# Fitting an antibody to a DUF6957 domain

A glutamate sits on a helix of our target, right beside a run of hydrophobic side chains, so an antibody meets charge and grease almost in one place. The target is a DUF6957 domain-containing protein from Alteromonadales.

Target sequence: MSLKTFVKNWSVVYVNDELTQLRVLWAIIEMDERNRFKSGDYVCSSRILYIEDNIARTHTGSLYVLTGLGSEYTASFEDLIQLIEGHSPSELNLELKY

Starting antibody Fv: VH: EVQLVESGGGLIQPGGSLRLSCAASGFTISRSDMSWVRQAPGKGLEWVSVIYRDGETSYADSVKGRFTISRDNSKNTLYLQMSSLRAEDTAVYYCARSLGSFGFYWGQGTMVTVSS VL: DIQMTQSPFTLSASVGDRVTITCRASQSIDNALNWYQQKPGKAPKLLIYAAKSLQSGVPSRFSGSESGTDFTLTISSLQPEDFATYYCQQDLSVETTFGQGTKVEIK

The predicted pose of the binder on its target:
């Protein structure tokens, strides 16, 4: 039984273009079965290992259910620090990944 | 400026308890993965424990059941509660910020000496 | 768990030498490999993350490479401030592990 975190307005953020496999999720919590986040809070995940059937599994074993439409961005290391602190990709004017 | 300042180290007898603190500034501790890593005198680095931003924790086998990682978000401080201390726990203890698999960013460490 | 085997344990070199340090993972870790420099009495300092990405403020003489489960740190022209101990770290699994360290000494 794997508890899930449902997110909306999600973004997959690629950190450092040389390392396209380094991705994190930035999103707004819709509902969290783990009761660690409130609806409306942001989350910036650890590294995404894979996304399958609109579920992102991260390095820490968290499962994020991606609801609705999302976006992809590229970010510098300095931008990643700001994302972790709660600034959104749009707030940081991150470059859309094509 | 991001800083991590460890404190609470000292000399303790085997079987004793000690709580280490790591005061963070320049970032919000609850929004990062935070780890403790130790280094015995003249030895290499050994990961001890992590608390993830979602609150999950994990421990090295050598410390499971004896050490507890925690944080106080209102004080922006990471803790390591150590109990049942052994001579082999003697080390410099570093707290470290992890940026989601983009490496560890270390404090300067605090020395724990466990001597019989 | 994932074992990191670092070699050599000690390396003697002169200023200006090209230095190569190797780290081997016991299984695939993708590119989740970091390199650290540590001077006596100091905390480790991140040099390279994700196998090849140079951390901000780190001189360009440092570089990383990967081939399968083999990873290398290269210093193209050793400087006096580079005499230190170097560690690799796998950061793929929850239980991150470090190599045993390589001490780079003055020849």
């Amino acid at each position: 039984m794997s508890l899930k975190t449902f997110v909306k307005n999600w973004s997959v953020v690629y950190v450092n273009d040389e390392l396209t496999q380094l991705r994190v999720l930035w999103a707004i919590i819709e509902m969290d079965e783990r009761n660690r986040f409130k609806s409306g809070d942001y989350v910036c995940s650890s590294r995404i290992l894979y996304i399958e059937d609109n579920i992102a599994r991260t390095h820490t074993g968290s499962l994020y259910v991606l609801t609705g439409l999302g976006s992809e961005y590229t970010a510098s290391f300095e931008d990643l620090i700001q994302l972790i602190e709660g600034h959104s990709p749009s707030e940081l004017n991150l470059e859309l990944k094509y | 400026e991001v800083q991590l300042v460890e404190s609470g180290g000292g000399l303790i007898q085997p079987g004793g308890s000690l709580r280490l603190s790591c005061a963070a500034s320049g970032f919000t501790i609850s929004r990062s993965d935070m780890s403790w890593v130790r280094q015995a005198p003249g030895k290499g680095l050994e990961w001890v424990s992590v608390i993830y931003r979602d609150g999950e924790t994990s421990y090295a086998d050598s410390v499971k059941g004896r050490f507890t990682i925690s944080r106080d978000n209102s004080k922006n401080t990471l803790y390591l509660q150590m109990s049942s201390l052994r001579a082999e726990d003697t080390a410099v203890y570093y707290c470290a910020r992890s940026l989601g698999s983009f490496g560890f960013y270390w404090g300067q460490g605090t020395m724990v000496t466990v001597s019989s | 768990d994932i074992q990191m085997t670092q070699s050599p344990f000690t390396l003697s070199a002169s200023v200006g030498d090209r230095v190569t340090i190797t780290c081997r993972a016991s299984q695939s870790i993708d590119n989740a490999l970091n390199w650290y420099q540590q001077k006596p009495g100091k905390a480790p300092k991140l040099l390279i993350y994700a196998a090849k990405s140079l951390q901000s403020g780190v001189p360009s003489r440092f570089s990383g490479s990967e081939s399968g489960t083999d990873f290398t740190l290269t210093i193209s022209s050793l400087q006096p401030e580079d005499f230190a101990t170097y560690y690799c770290q796998q950061d793929l699994s929850v239980e991150t592990t470090f190599g045993q360290g390589t001490k780079v000494e003055i020849k």

Every structure and outcome here is computed, not measured. Numbering runs sequentially along each chain, and each variant is built on and compared with the working design, the best so far.

## CDR-H3 and its neighbours

Heavy-chain L99 rests on target F77 and I84, while heavy-chain G100 grazes target S46 and R47. True or false: L99F+G100D would cost predicted binding.

Result: False; the predicted gain is large, and this becomes the working design. F99 also reaches target I81, and D100 lies against target L22. The broader ring plausibly covers the hydrophobic helix better, though either mutation could be responsible.

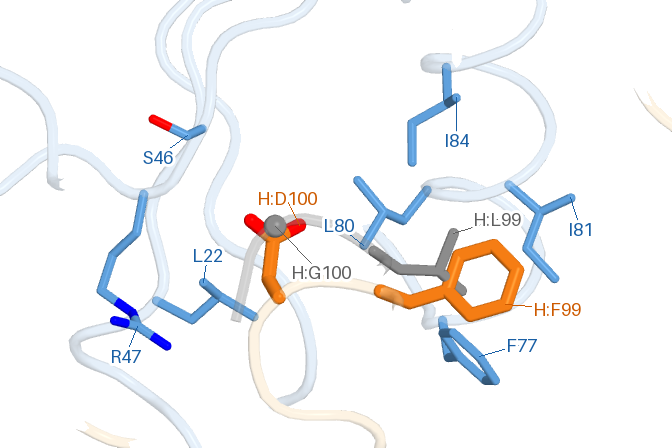
Heavy-chain L99F+G100D near target L22, F77, I81 and I84, with old side chains gray, new ones orange and target residues blue. Each close-up shows one of several predicted models, with close polar atoms joined by dashes; the text counts only contacts that most of the models share.

Heavy-chain F99 now spans that helix face, and light-chain V94 touches target H59. After heavy-chain F99M + light-chain V94S, how well should the antibody bind?

Result: Probably far less well. M99 keeps only target F77, and S94 scarcely reaches H59. Both give up nonpolar contact, a likely cause.

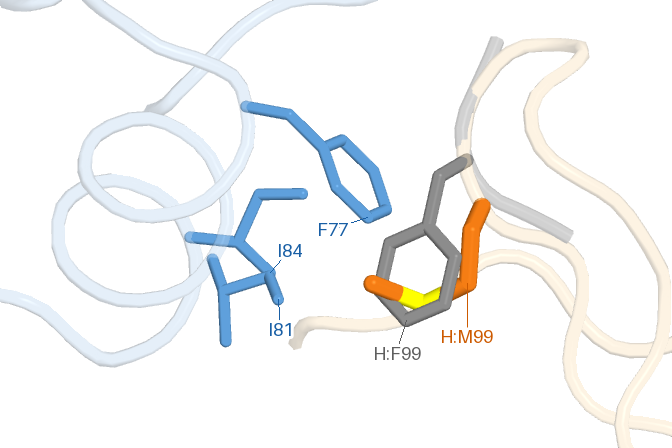
Heavy-chain F99M beside target F77, I81 and I84.

Heavy-chain Y52 leans on target T60, and heavy-chain F102 nestles among target V15, N16, L22, F77 and L80. Is predicted binding lost with Y52L+F102M?

Result: Yes, it declines sharply. L52 still meets T60, but M102 retains only L22 and F77, suggesting that methionine fills this hydrophobic pocket poorly.

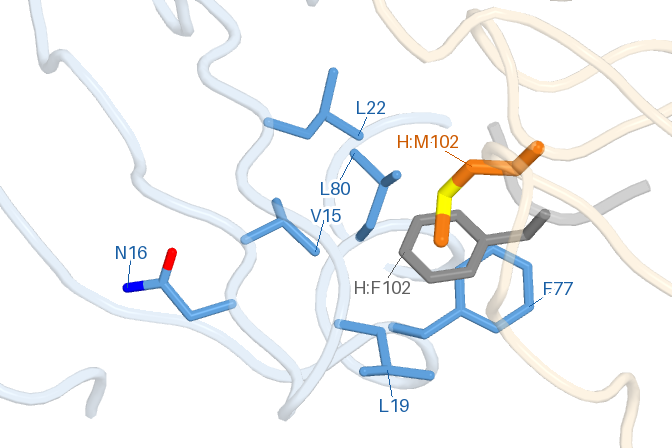
Heavy-chain F102M among target V15, L22, F77 and L80.

Heavy-chain R97 forms a salt bridge with target E85, and heavy-chain D100 touches target L22. True or false: R97S+D100M would weaken predicted binding.

Result: True, and by a lot. S97 has no lasting contact, and the pose shifts. M100 meets target S45, S46 and I84 and makes a backbone hydrogen bond with R47, which apparently cannot offset the missing charge pair.

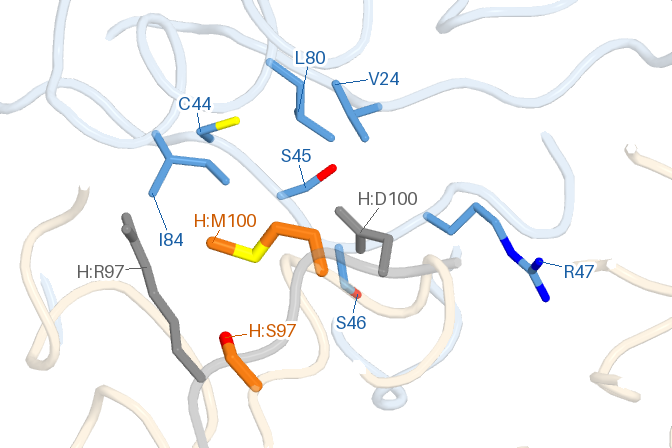
Heavy-chain R97S+D100M near target S45, S46, R47 and I84.

## CDR-H2 and the hydrophobic pocket

Heavy-chain R53 hydrogen-bonds to the backbone of target C44 and S45 and touches I84; light-chain D91 has no stable contact. After heavy-chain R53H + light-chain D91E, how well should the antibody bind?

Result: Probably about as well, so the working design stays. H53 keeps the C44 bond and rests on S45 and S46, while E91 remains unengaged. A target backbone can accept hydrogen bonds from many donors, which may explain the tolerance.

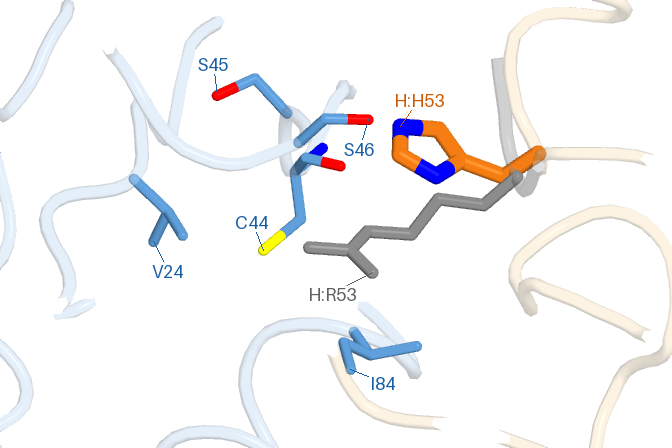
Heavy-chain R53H beside target C44, S45 and S46.

Heavy-chain E56 pairs with target R34 and touches T60; heavy-chain F99 covers target F77, I81 and I84. Is predicted binding lost with E56W+F99L?

Result: Yes, heavily. W56 keeps T60 but has no charge to offer R34, and L99 misses I84. Either loss could matter.

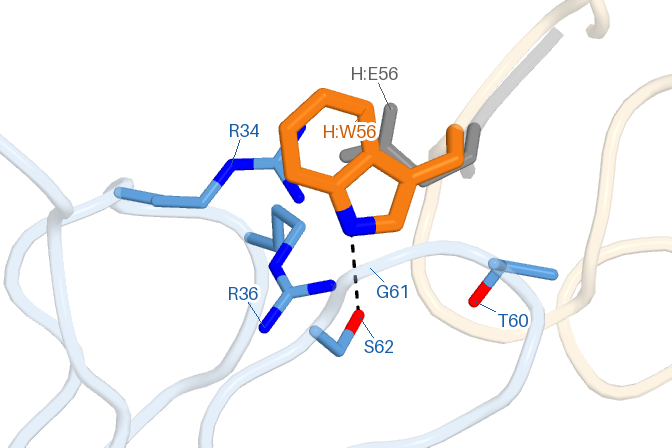
Heavy-chain E56W near target R34, R36 and T60.

Heavy-chain F102 occupies its pocket, and light-chain Y49 just brushes target N16. True or false: heavy-chain F102M + light-chain Y49S would cost predicted binding.

Result: True, the model shows a clear drop. M102 holds only target F77, and S49 makes no steady contact. With different partners, methionine at 102 has accompanied both thinner packing and a decline, which casts suspicion on it.

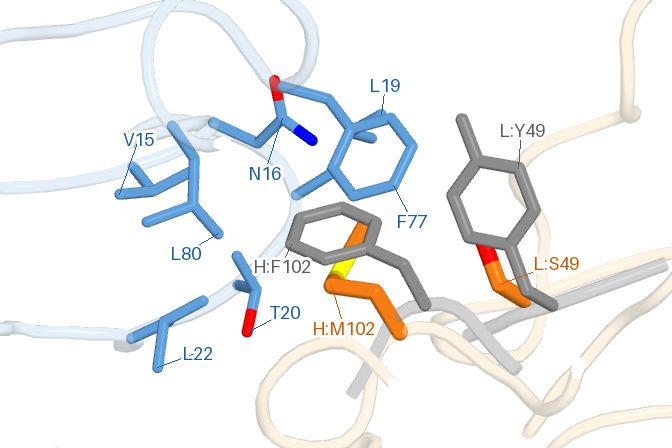
Heavy-chain F102M + light-chain Y49S near target N16, L22, F77 and L80.

Heavy-chain D100 and F102 both touch target L22. After D100N+F102P, how well should the antibody bind?

Result: Probably much less well. No reliable pose emerges, so contacts cannot explain it. Proline may distort the loop as well as removing the aromatic ring.

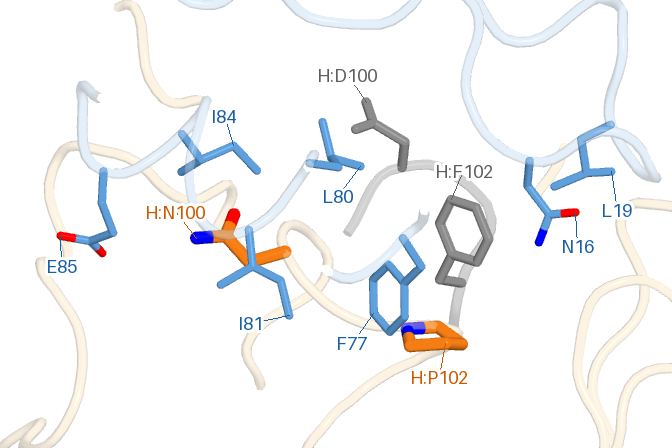
Heavy-chain D100N+F102P, laid onto the working design's pose, near target L19, F77 and L80.

## CDR-H1 and the polar rim

Heavy-chain R31 packs against and hydrogen-bonds to target Y42 and E85, also forming a salt bridge with E85; heavy-chain F99 sits on the same helix. Is predicted binding lost with R31H+F99Y?

Result: Yes, it falls steeply. H31 keeps Y42 but trades E85 for I84, Y99 misses target F77, and heavy-chain R97 loses its E85 bridge. Leaving that glutamate without either arginine is a plausible cause.

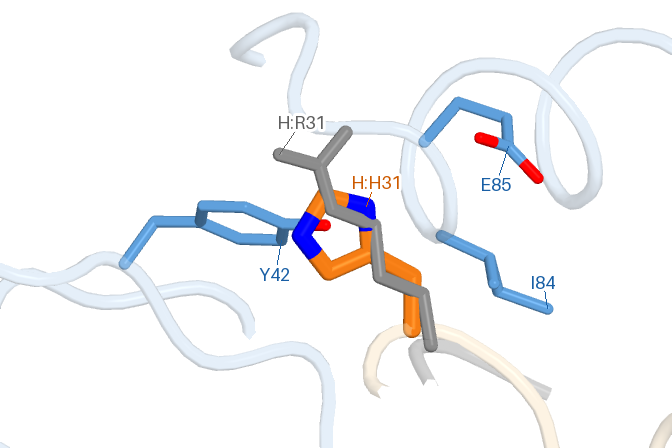
Heavy-chain R31H beside target Y42, I84 and E85.

Heavy-chain R53 bonds to the backbone of target C44 and S45, and light-chain Y49 skims target N16. True or false: heavy-chain R53N + light-chain Y49R would reduce predicted binding.

Result: False; it is retained, without displacing the working design. N53 hydrogen-bonds to target S46, while R49 pairs with target D17 and touches F77. Heavy-chain R31 moves from target E85 to D41, so gains and losses may cancel.

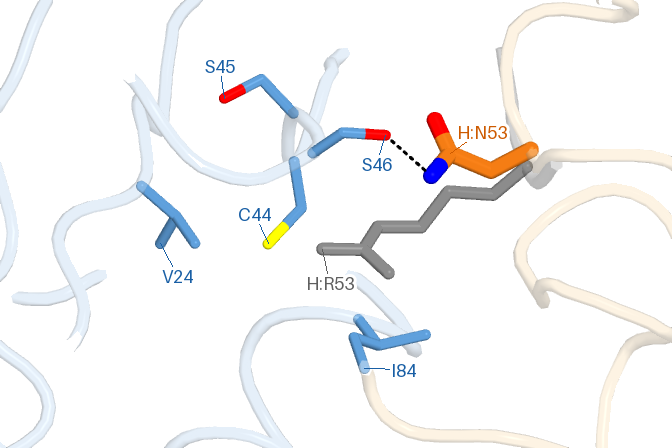
Heavy-chain R53N beside target C44, S45 and S46.

Heavy-chain Y52 and E56 both touch target T60, and E56 pairs with target R34. After Y52L+E56D, how well should the antibody bind?

Result: Probably far less well. L52 still touches T60 and D56 keeps the salt bridge, though heavy-chain D54 loses its hydrogen bond to T60. Smaller side chains may fit this rim loosely, but the contacts explain little of so large a drop.

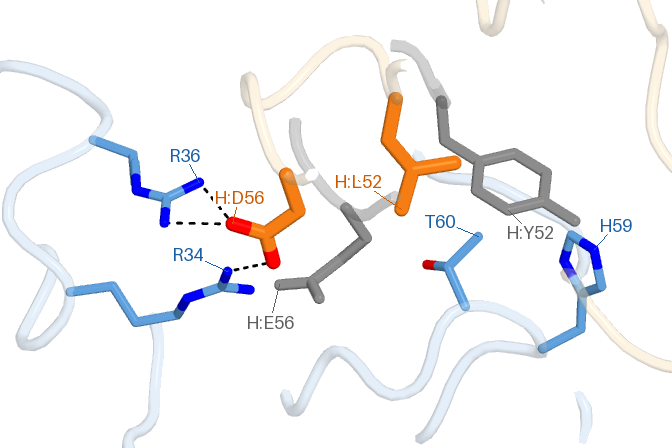
Heavy-chain Y52L+E56D near target R34, H59 and T60.

Heavy-chain R31 engages target Y42 and E85, while heavy-chain E56 pairs with target R34. Is predicted binding lost with R31L+E56D?

Result: Yes, substantially. L31 touches Y42 and E85 but cannot bond to them. D56 actually adds a salt bridge to target R36 and hydrogen bonds to T60 and S62. Arginine's lost polar contacts are a likely cause, although E56D has accompanied a decline before.

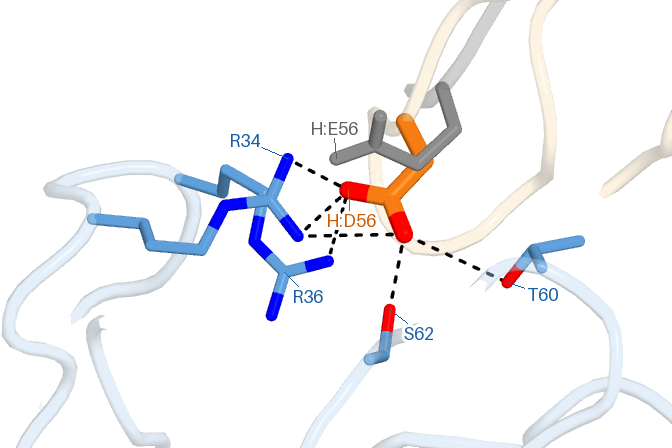
Heavy-chain E56D among target R34, R36, T60 and S62.

Heavy-chain R31 and R53 reach the target strand carrying Y42 and C44. True or false: R31H+R53L would cost predicted binding.

Result: True, the predicted loss is large, and the model finds no convincing pose. Removing both arginines may leave too few hydrogen-bond donors here.

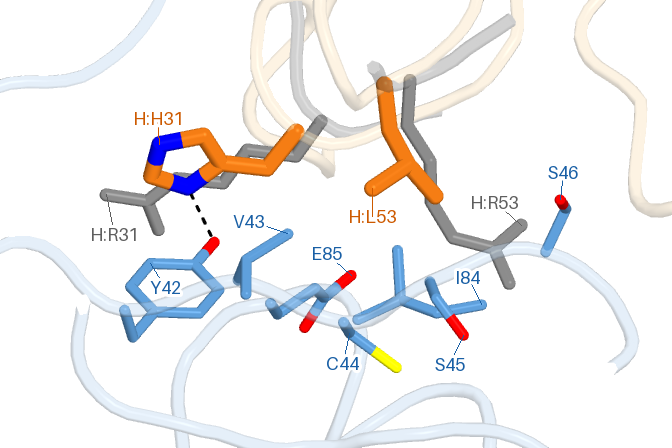
Heavy-chain R31H+R53L near target Y42, C44, S45 and E85.

## The pocket and the helix glutamate

Heavy-chain F102 contacts target V15, N16, L22, F77 and L80; light-chain D30 has no steady partner. After heavy-chain F102L + light-chain D30G, how well should the antibody bind?

Result: Probably about as well, and the working design stands. L102 keeps only L22 and F77, and G30 grazes target Q21. M102 kept those same contacts in a variant that fared badly, so contacts alone cannot explain this. Branched leucine may fit better, or D30G may compensate.

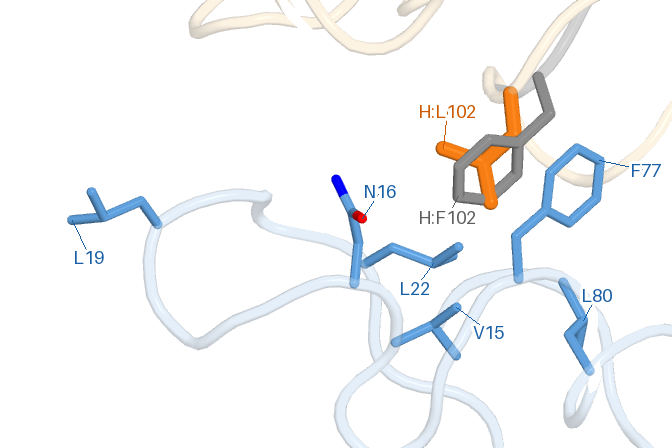
Heavy-chain F102L among target V15, L22, F77 and L80.

Heavy-chain R31 holds target Y42 and E85, and heavy-chain R53 holds the target's C44 and S45 backbone. Is predicted binding lost with R31H+R53H?

Result: Yes, severely, with no dependable pose. R53H was tolerated in another pairing, so suspicion falls on R31H or the combination.

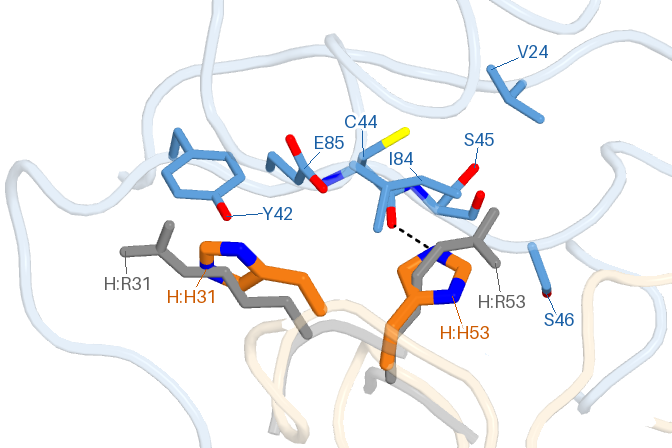
Heavy-chain R31H+R53H near target Y42, C44, S45 and E85.

Neither heavy-chain S32 nor light-chain D91 makes lasting contact with the target. True or false: heavy-chain S32N + light-chain D91N would cost predicted binding.

Result: False; it shows a clear predicted gain and becomes the working design. N32 hydrogen-bonds to target E85, although heavy-chain R31 gives up its salt bridge there. N91 stays unengaged, while light-chain L92 gains a backbone hydrogen bond to target R47. Asparagine's longer reach at 32 may help, but the mutations were not tried separately.

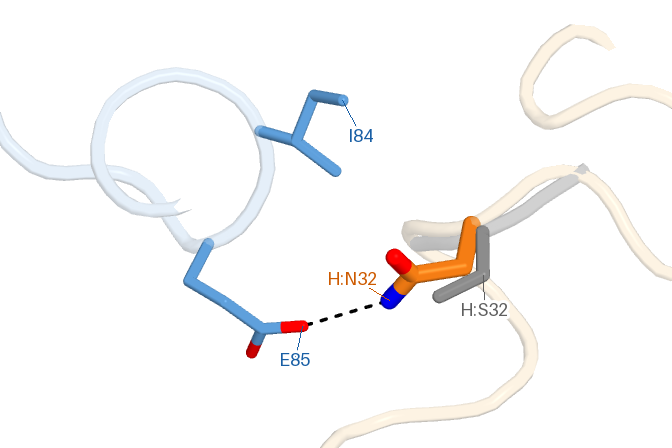
Heavy-chain S32N beside target I84 and E85.

Heavy-chain R31 still touches target Y42 and E85 and bonds to E85's backbone; heavy-chain F102 sits among target V15, L19, L22, F77 and L80. After R31G+F102E, how well should the antibody bind?

Result: Probably far less well, and no trustworthy pose is found. Glycine removes the side chain at 31, while glutamate would presumably push a charge into a greasy pocket.

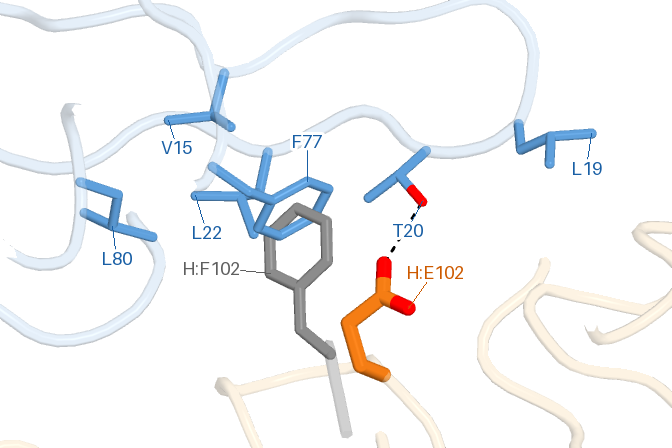
Heavy-chain F102E among target V15, L19, L22, F77 and L80.

## What this target asks of a binder

The best design carries heavy-chain S32N+L99F+G100D and light-chain D91N. It has a confidently modelled interface and is predicted to bind far better than the start.

Final sequence: VH: EVQLVESGGGLIQPGGSLRLSCAASGFTISRNDMSWVRQAPGKGLEWVSVIYRDGETSYADSVKGRFTISRDNSKNTLYLQMSSLRAEDTAVYYCARSFDSFGFYWGQGTMVTVSS VL: DIQMTQSPFTLSASVGDRVTITCRASQSIDNALNWYQQKPGKAPKLLIYAAKSLQSGVPSRFSGSESGTDFTLTISSLQPEDFATYYCQQNLSVETTFGQGTKVEIK

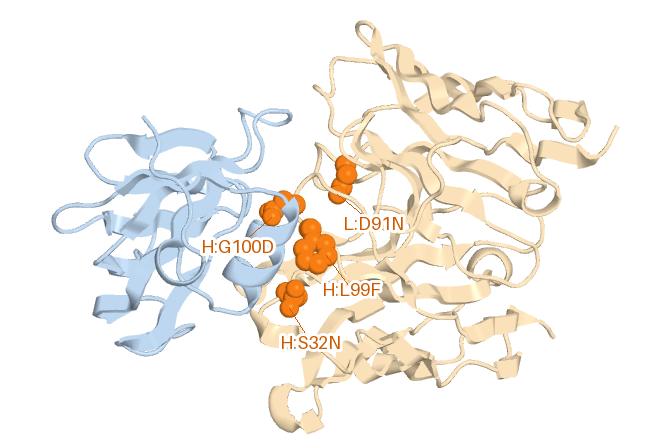
The final complex, with the target pale blue, the antibody pale orange and side chains that differ from the start as orange spheres.

The predictions favor a hydrophobic core: phenylalanine at heavy-chain 99 across target F77, I81 and I84, and phenylalanine, or possibly leucine, at heavy-chain 102 by target L22 and F77. Between them, the best design keeps heavy-chain D100.

Around target E85, they favor heavy-chain R31 and R97, joined by N32 as a hydrogen-bond donor. R31's salt bridge itself appears dispensable, yet every variant replacing that arginine fares much worse. On the rim, they favor acidic heavy-chain D54 and E56 facing target R36 and R34, with heavy-chain Y52 on target T60. Heavy-chain 53 accepts histidine or asparagine in variants that keep R31.

They disfavor leucine, methionine or tyrosine at heavy-chain 99; methionine, proline or glutamate at 102; leucine at 52; aspartate or tryptophan at 56; and serine at 97. Because these mutations all came in pairs, the warnings that recur with different partners deserve the most weight.